# Substitutions in a minibinder against an Aliarcobacter Tubulin/FtsZ GTPase domain-containing protein

The target is a Tubulin/FtsZ GTPase domain-containing protein from Aliarcobacter.

Target sequence: MKKITIVGLGNMGLNFINSVNKDFKKNISDIEINSLLLIPKELDKDFIINNIQKNHQIFVVAGLGGSTSNALIELVDILKRIDINPNVIVLKPFAFEGKEKVELANSVIEKLNDSLNNLKIFDNNDIDSLGDKNLPMKEMFTLMDKNIFEFIIKKASM

Starting binder: MSPIDLLIRLMQRPGNDFPAEEYAYFLDKLRTGMESFLKNFPDDDPEKIEELKKEFERLEKRFEELINQ

Predicted starting complex, target first:
């Protein structure tokens, strides 16, 4: 049986983990799925070491553009120092959130590409094209998270 | 698609089948997006800024209708 841990970082990560636990994982019986929420402001190396299982595939999920952006770099560094090479999944901010947030997100992606083998980028700006033109707003945001989850499951099953 | 066009398009999506508490949640997300856009792009196309505000007002009126049913 494949075993994974989904690490949610910040508010986007929290919301994603909640969706997984309440809904998405209910249809998954051949993969053990654990969740871990980390707070960007106070990354605790000892807490991470004690709660991360090295025999699991590790998936880190974070939204970029805000304060979580630099915390993600720190988290990846911590994990690599304990010999964990995580799969990192990031969600880029909407362009309407402002140039500063977009530029911060792009800067973090550049740094992560230099240090990671497994970076996957999702983009909020693609959200309007994900589904039917008449798809309700709630279901459109859920579809983004569902696409992220489907990527995780596909990657874990390889 | 430009940032303001995407934000307007998101506001134009159907939401009539939302429970009132879920509608309030998405209304707050869109309010935050609109406020962020206006703060960061104060001199964008004034016709599109007016359209953005009108679409948000339409969503607010719809929410008031839902909570008064």
């Amino acid at each position: 049986m494949k075993k994974i841990t989904i690490v949610g970082l910040g508010n986007m990560g929290l919301n994603f983990i909640n969706s997984v636990n309440k809904d998405f994982k209910k249809n998954i019986s051949d993969i053990e799925i654990n969740s871990l929420l980390l707070i960007p402001k106070e990354l605790d190396k000892d807490f991470i070491i004690n709660n991360i299982q090295k025999n699991h595939q590790i998936f880190v999920v974070a939204g970029l553009g805000g304060s979580t952006s630099n915390a993600l770099i720190e988290l990846v560094d911590i994990l690599k120092r304990i010999d964990i090479n995580p799969n990192v999944i990031v969600l880029k901010p909407f362009a309407f959130e402002g140039k500063e947030k977009v530029e911060l997100a792009n800067s973090v992606i550049e740094k992560l590409n230099d240090s990671l083998n497994n970076l996957k980028i999702f983009d909020n700006n693609d959200i309007d094209s994900l589904g039917d033109k008449n798809l309700p707003m709630k279901e459109m945001f859920t579809l983004m998270d569902k696409n992220i989850f489907e990527f995780i499951i596909k990657k874990a099953s390889m | 698609m430009s940032p303001i066009d995407l934000l307007i398009r998101l506001m134009q999506r159907p939401g009539n089948d939302f429970p009132a508490e879920e509608y309030a949640y998405f209304l707050d997300k869109l309010r935050t997006g609109m406020e962020s856009f206006l703060k960061n792009f104060p001199d964008d196309d004034p016709e599109k800024i007016e359209e953005l505000k009108k679409e948000f007002e339409r969503l607010e009126k719809r929410f008031e209708e839902l909570i008064n049913q």

All structures and binding effects here are computed predictions, not laboratory measurements.

## Candidate 1: K29F

The predicted binding change for K29F is a large increase. On the binder's second helix, lysine rests against target F141, while phenylalanine reaches target F94 as well. An aromatic ring probably suits this hydrophobic patch better than a charged side chain. Although binder P14 loses its backbone hydrogen bond to target M137, this candidate becomes the template, the best design so far and the basis for further substitutions.

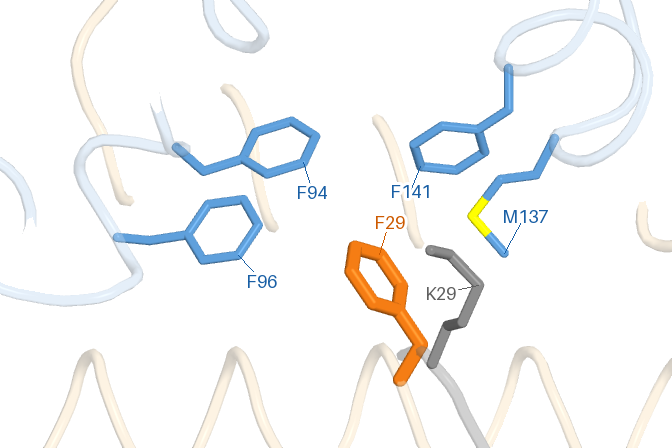
K29F, with the old side chain gray, the new one orange, and target F94, F96, M137 and F141 blue. Dashes in these pictures mark polar contacts in a single prediction; the text goes by what most predictions agree on, which may be fewer bonds.

## Candidate 2: L30S

Carrying L30S, the binder is predicted to hold the target about as tightly as the template does. Serine gives up leucine's contact with target M137, but binder L10 picks up target M137 and I127, which may compensate. The template keeps L30.

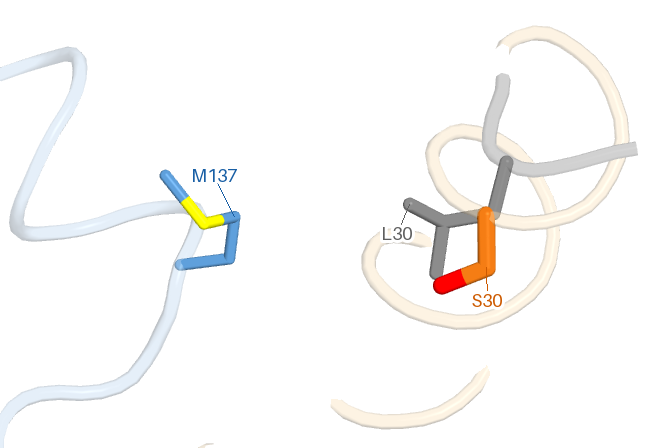
L30S beside target M137.

## Candidate 3: R13A+D17E+L30S

With R13A+D17E+L30S introduced, predicted affinity falls. In the binder's loop, R13 forms a salt bridge with target D128 and hydrogen-bonds to the target backbone at D128, D132, K133 and L135. Alanine trades these for packing against target P136 and M137. Binder E17 and S30 make no lasting contact, and binder F26 loses target K138 and F141. No single substitution can be blamed, and none is kept.

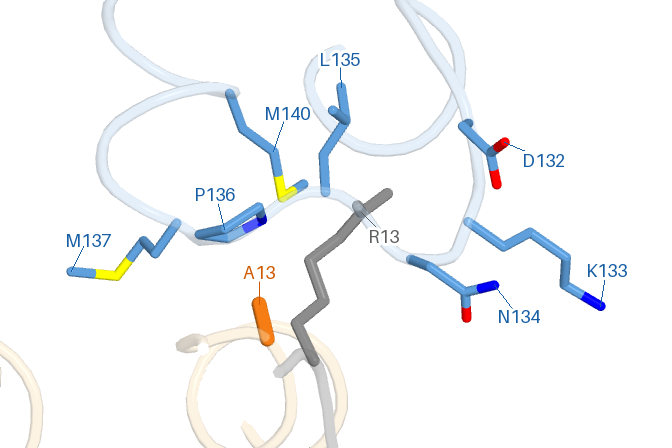
R13A near target D132 through M137 and M140.

## Candidate 4: G33K

For G33K, the computed change in binding is a large decrease. Glycine in the second helix only grazes target F96; lysine lies against target F96 and E97 and forms a salt bridge with the latter. However, packing is lost between binder F29 and target F94, and between binder E22 and target K138. The added bulk may shift the helix.

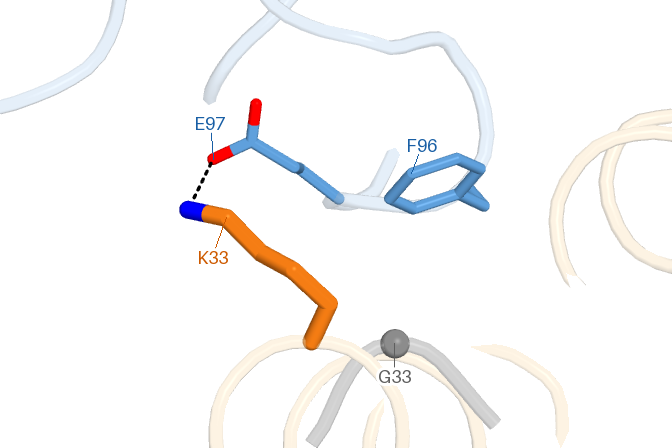
G33K beside target F96 and E97.

## Candidate 5: M1K+L10Y+F26D

The M1K+L10Y+F26D binder is predicted to bind far more loosely. On the first helix, tyrosine keeps target F94 and F96, loses M140, and adds M137 and a hydrogen bond to D128. Binder D26 hydrogen-bonds to the target M137 backbone but lacks phenylalanine's packing against target K138 and F141. Binder K1 makes no stable contact. Polar groups on a hydrophobic surface may cost more than their hydrogen bonds return.

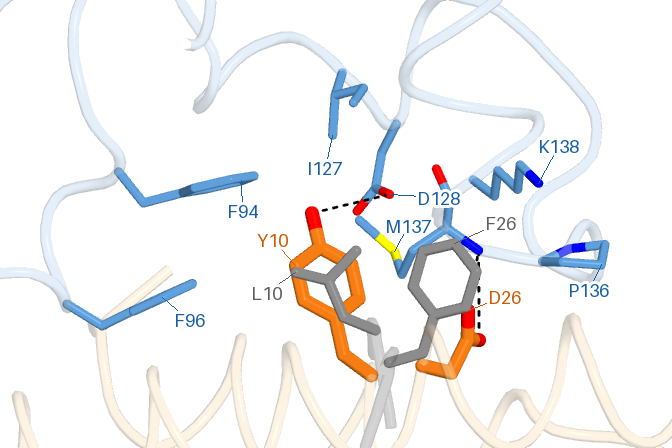
L10Y+F26D among target F94, F96, D128, M137 and K138.

## Candidate 6: L7V+R13V+F26V

With L7V+R13V+F26V in place, modelled affinity drops sharply. No reliable bound structure emerges, so the new contacts are unknown. The valines shorten side chains that reach target F96, the loop around K133, and F141, plausibly weakening several parts of the interface together.

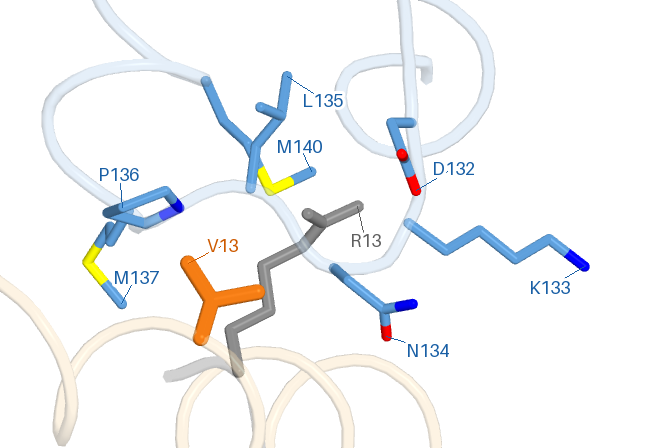
R13V near target D132 through M137 and M140.

## Candidate 7: F37V

The expected effect of F37V on binding is a decrease. On the second helix, F37 both packs against target F96 and shares a backbone hydrogen bond with it. Valine keeps only the packing, while binder S36 gains hydrogen bonds to the target backbone at F96 and E97. The smaller side chain probably covers the target's ring less well.

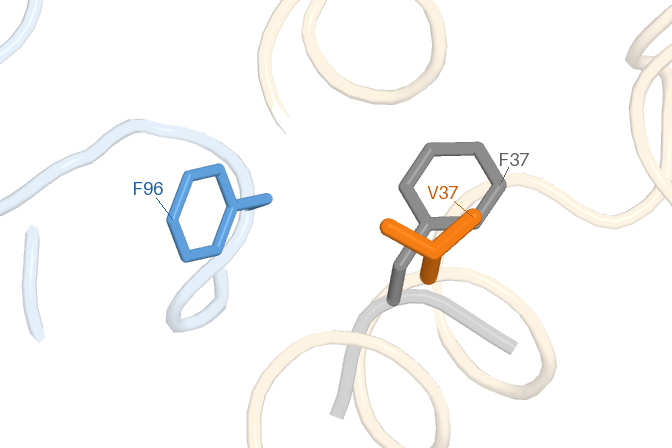
F37V beside target F96.

## Candidate 8: R9W+L30F+N40T

On this binder, R9W+L30F+N40T gives much looser predicted binding. In the template, R9 pairs with the charge of target D128, L30 meets target M137, and N40 touches target G98. The candidate cannot be placed with confidence; a lost salt bridge and crowding by larger rings are both possible causes.

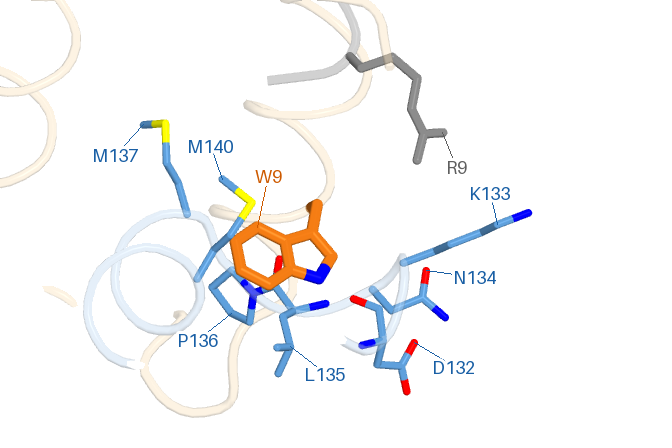
R9W, overlaid on the template's pose, near target D132 through M137 and M140.

## Candidate 9: L10F+P14I+G33I

With L10F+P14I+G33I introduced, computed affinity falls steeply, and the binding geometry is uncertain. In the template, L10 sits among target F94, F96 and M140, P14 touches target N134, and G33 lies near target F96. Each replacement is larger, so overpacking is plausible.

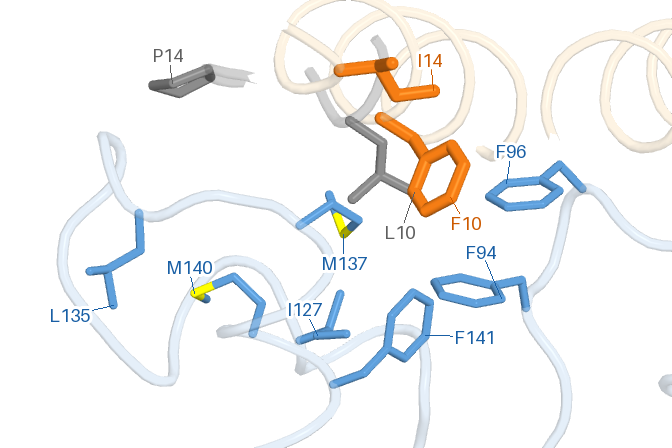
L10F+P14I near target F94, F96, L135, M137 and M140.

## Candidate 10: S2A+F29R+S36V

The predicted binding change for S2A+F29R+S36V is a large decrease, with no dependable complex. Template S2 has no regular target contact, and S36 rests on target E97. Arginine returns a charge to the position facing target F94 and F141, which candidate 1 makes the likeliest cause, though it is not isolated here.

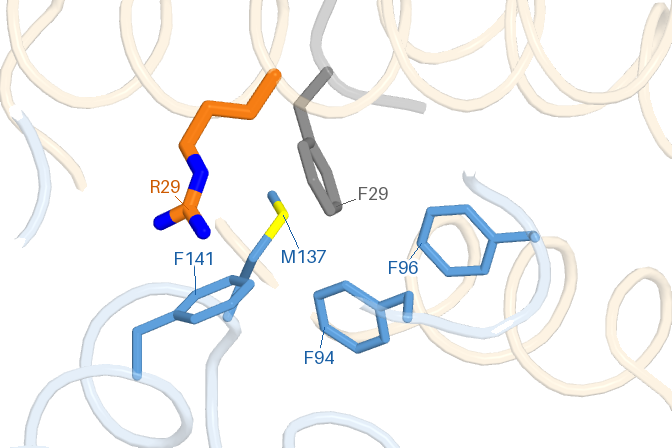
F29R beside target F94, F96, M137 and F141.

## Candidate 11: L10W

The L10W binder is expected to bind far more loosely, and its placement is unresolved. The space leucine fills among target F94, F96 and M140 is probably too small for tryptophan. This fits the poor predictions for the combinations containing L10Y or L10F.

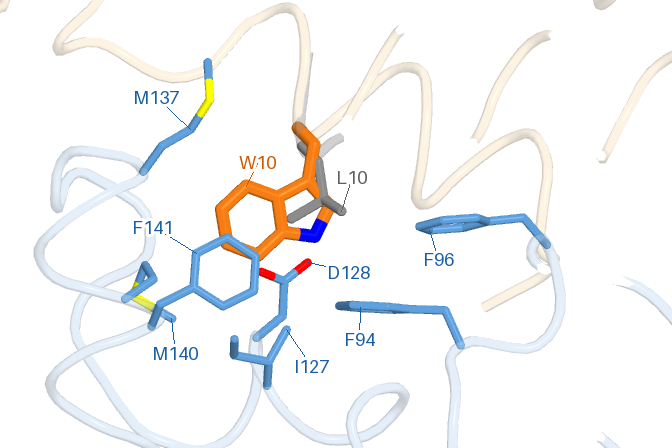
L10W among target F94, F96, I127, M137 and M140.

## Candidate 12: F37G

With F37G introduced, predicted affinity drops greatly, leaving no trustworthy pose. Glycine removes the side chain that lies against target F96 and may also destabilize the helix. The milder loss with valine suggests that partial hydrophobic cover is better than none.

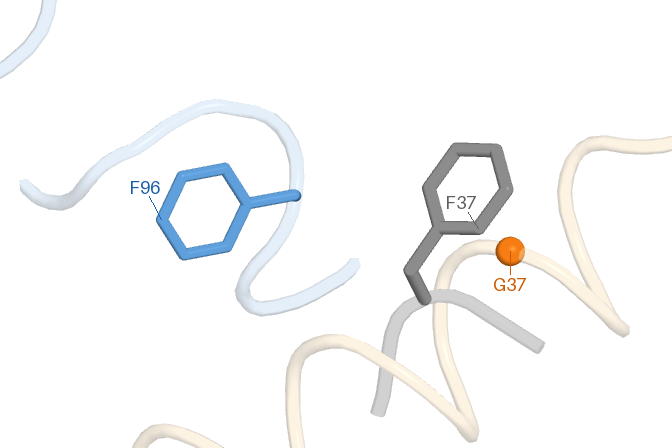
F37G beside target F96.

## Candidate 13: R9L+R13E+F26I

For R9L+R13E+F26I, the modelled change in binding is a large decrease. The arginines that pair with target D128 are gone, as is the ring against target M137, K138 and F141. Glutamate may also repel target D128 and D132, but the structure is too uncertain to show this.

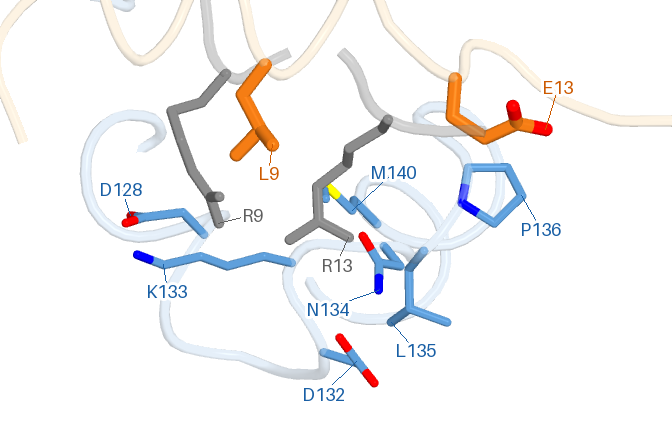
R9L+R13E near target D128, D132, K133 and L135.

## Candidate 14: L7V

Carrying L7V alone, the binder is predicted to bind much more weakly and finds no well-defined position. Leucine extends from the first helix to target F96. Valine is shorter and less favorable in helices, and either property could matter. This substitution could by itself account for candidate 6.

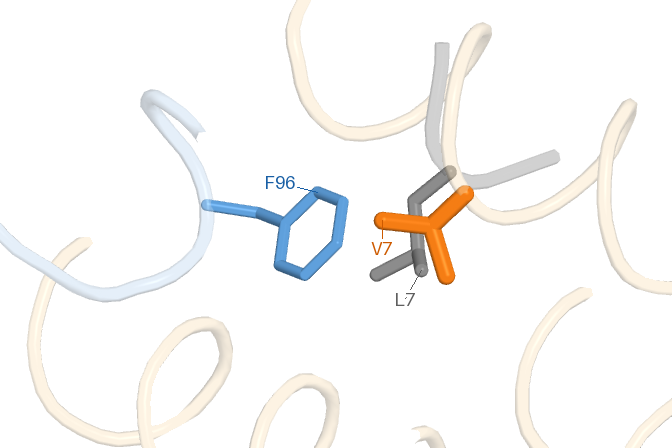
L7V beside target F96.

## Candidate 15: L7V+R9H+R13Y

With L7V+R9H+R13Y in place, computed affinity falls far below the template's, and no reliable contacts can be read. Histidine and tyrosine are unlikely to replace the arginines' salt bridges to target D128. Their cost is unclear, however, because L7V is so damaging alone.

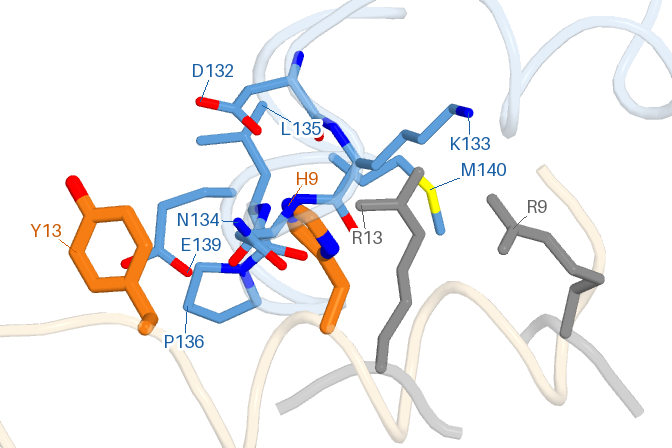
R9H+R13Y, overlaid on the template's pose, near target D132 through P136, E139 and M140.

## Candidate 16: R13A+E22D+F26A

The predicted effect of R13A+E22D+F26A on binding is a decrease. Binder D22 preserves the salt bridge to target K138, and binder L10 gains target M137, but both alanines merely brush the target. Losing the arginine's hydrogen bonds together with the ring's packing probably outweighs that gain. The template still carries only K29F.

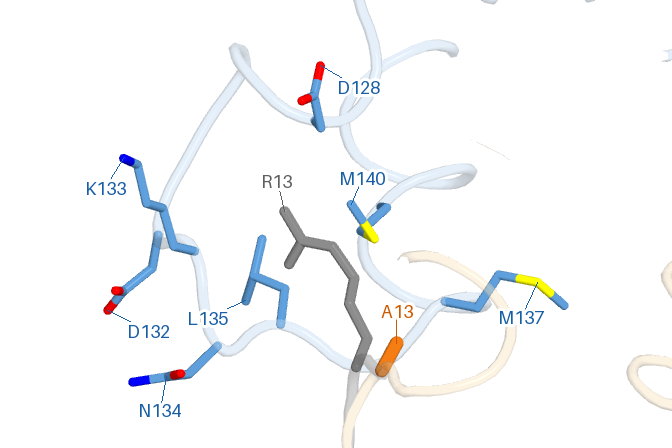
R13A near target D128, D132 through L135, M137 and M140.

## Candidate 17: R13A+G15L+S36A

The R13A+G15L+S36A binder is predicted to bind more tightly and becomes the template. The polar contacts of binder R13 disappear, but A13 and L15 both pack against target M137, whereas G15 had no stable contact. Binder P14 leaves target N134 and regains its backbone hydrogen bond to target M137. Binder A36 touches target E97, as serine does.

Hydrophobic cover of target M137 may explain the gain. Unlike the other R13A candidates, this one also preserves the packing of binder F26. No substitution can be credited individually.

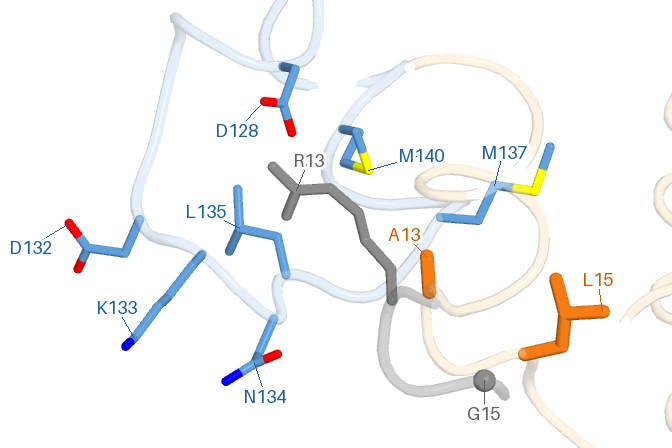
R13A+G15L near target D128, D132 through L135, M137 and M140.

## The final design and what the target favors

The best design is candidate 17, which carries R13A+G15L+K29F+S36A. It is predicted to bind far better than the starting binder, with a confidently modelled interface.

Final sequence: MSPIDLLIRLMQAPLNDFPAEEYAYFLDFLRTGMEAFLKNFPDDDPEKIEELKKEFERLEKRFEELINQ

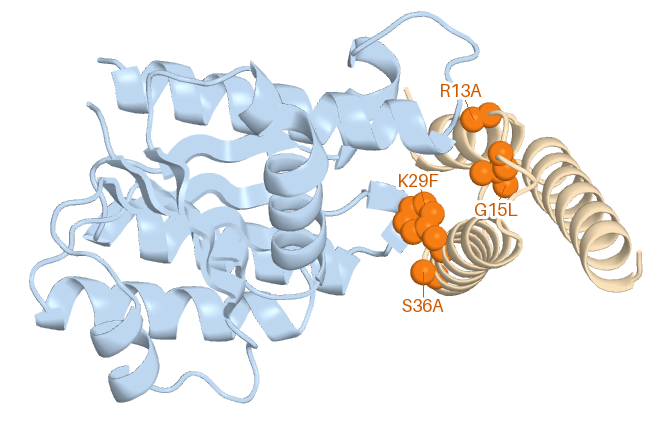
The final complex, with the target pale blue, the binder pale orange, and the side chains of R13A+G15L+K29F+S36A as orange spheres.

The predictions favor closely fitted hydrophobic cover of target F94, F96, M137, M140 and F141. On the binder, that means leucine at positions 7 and 10 and phenylalanine at 29 and 37, each supported by a single substitution. Phenylalanine also appears preferred at 26, although that position changes only in combinations.

The best design retains salt bridges from binder R9 to target D128 and from binder E22 to target K138. Binder R13 can be given up in a design where A13 and L15 cover target M137, and binder position 30 tolerates serine.

The predictions argue against aromatic bulk at binder position 10, large side chains at 33, smaller ones at 7 or 37, and charge at 29 or probably 26. In these models, an added salt bridge or hydrogen bond does not make up for disturbed hydrophobic packing.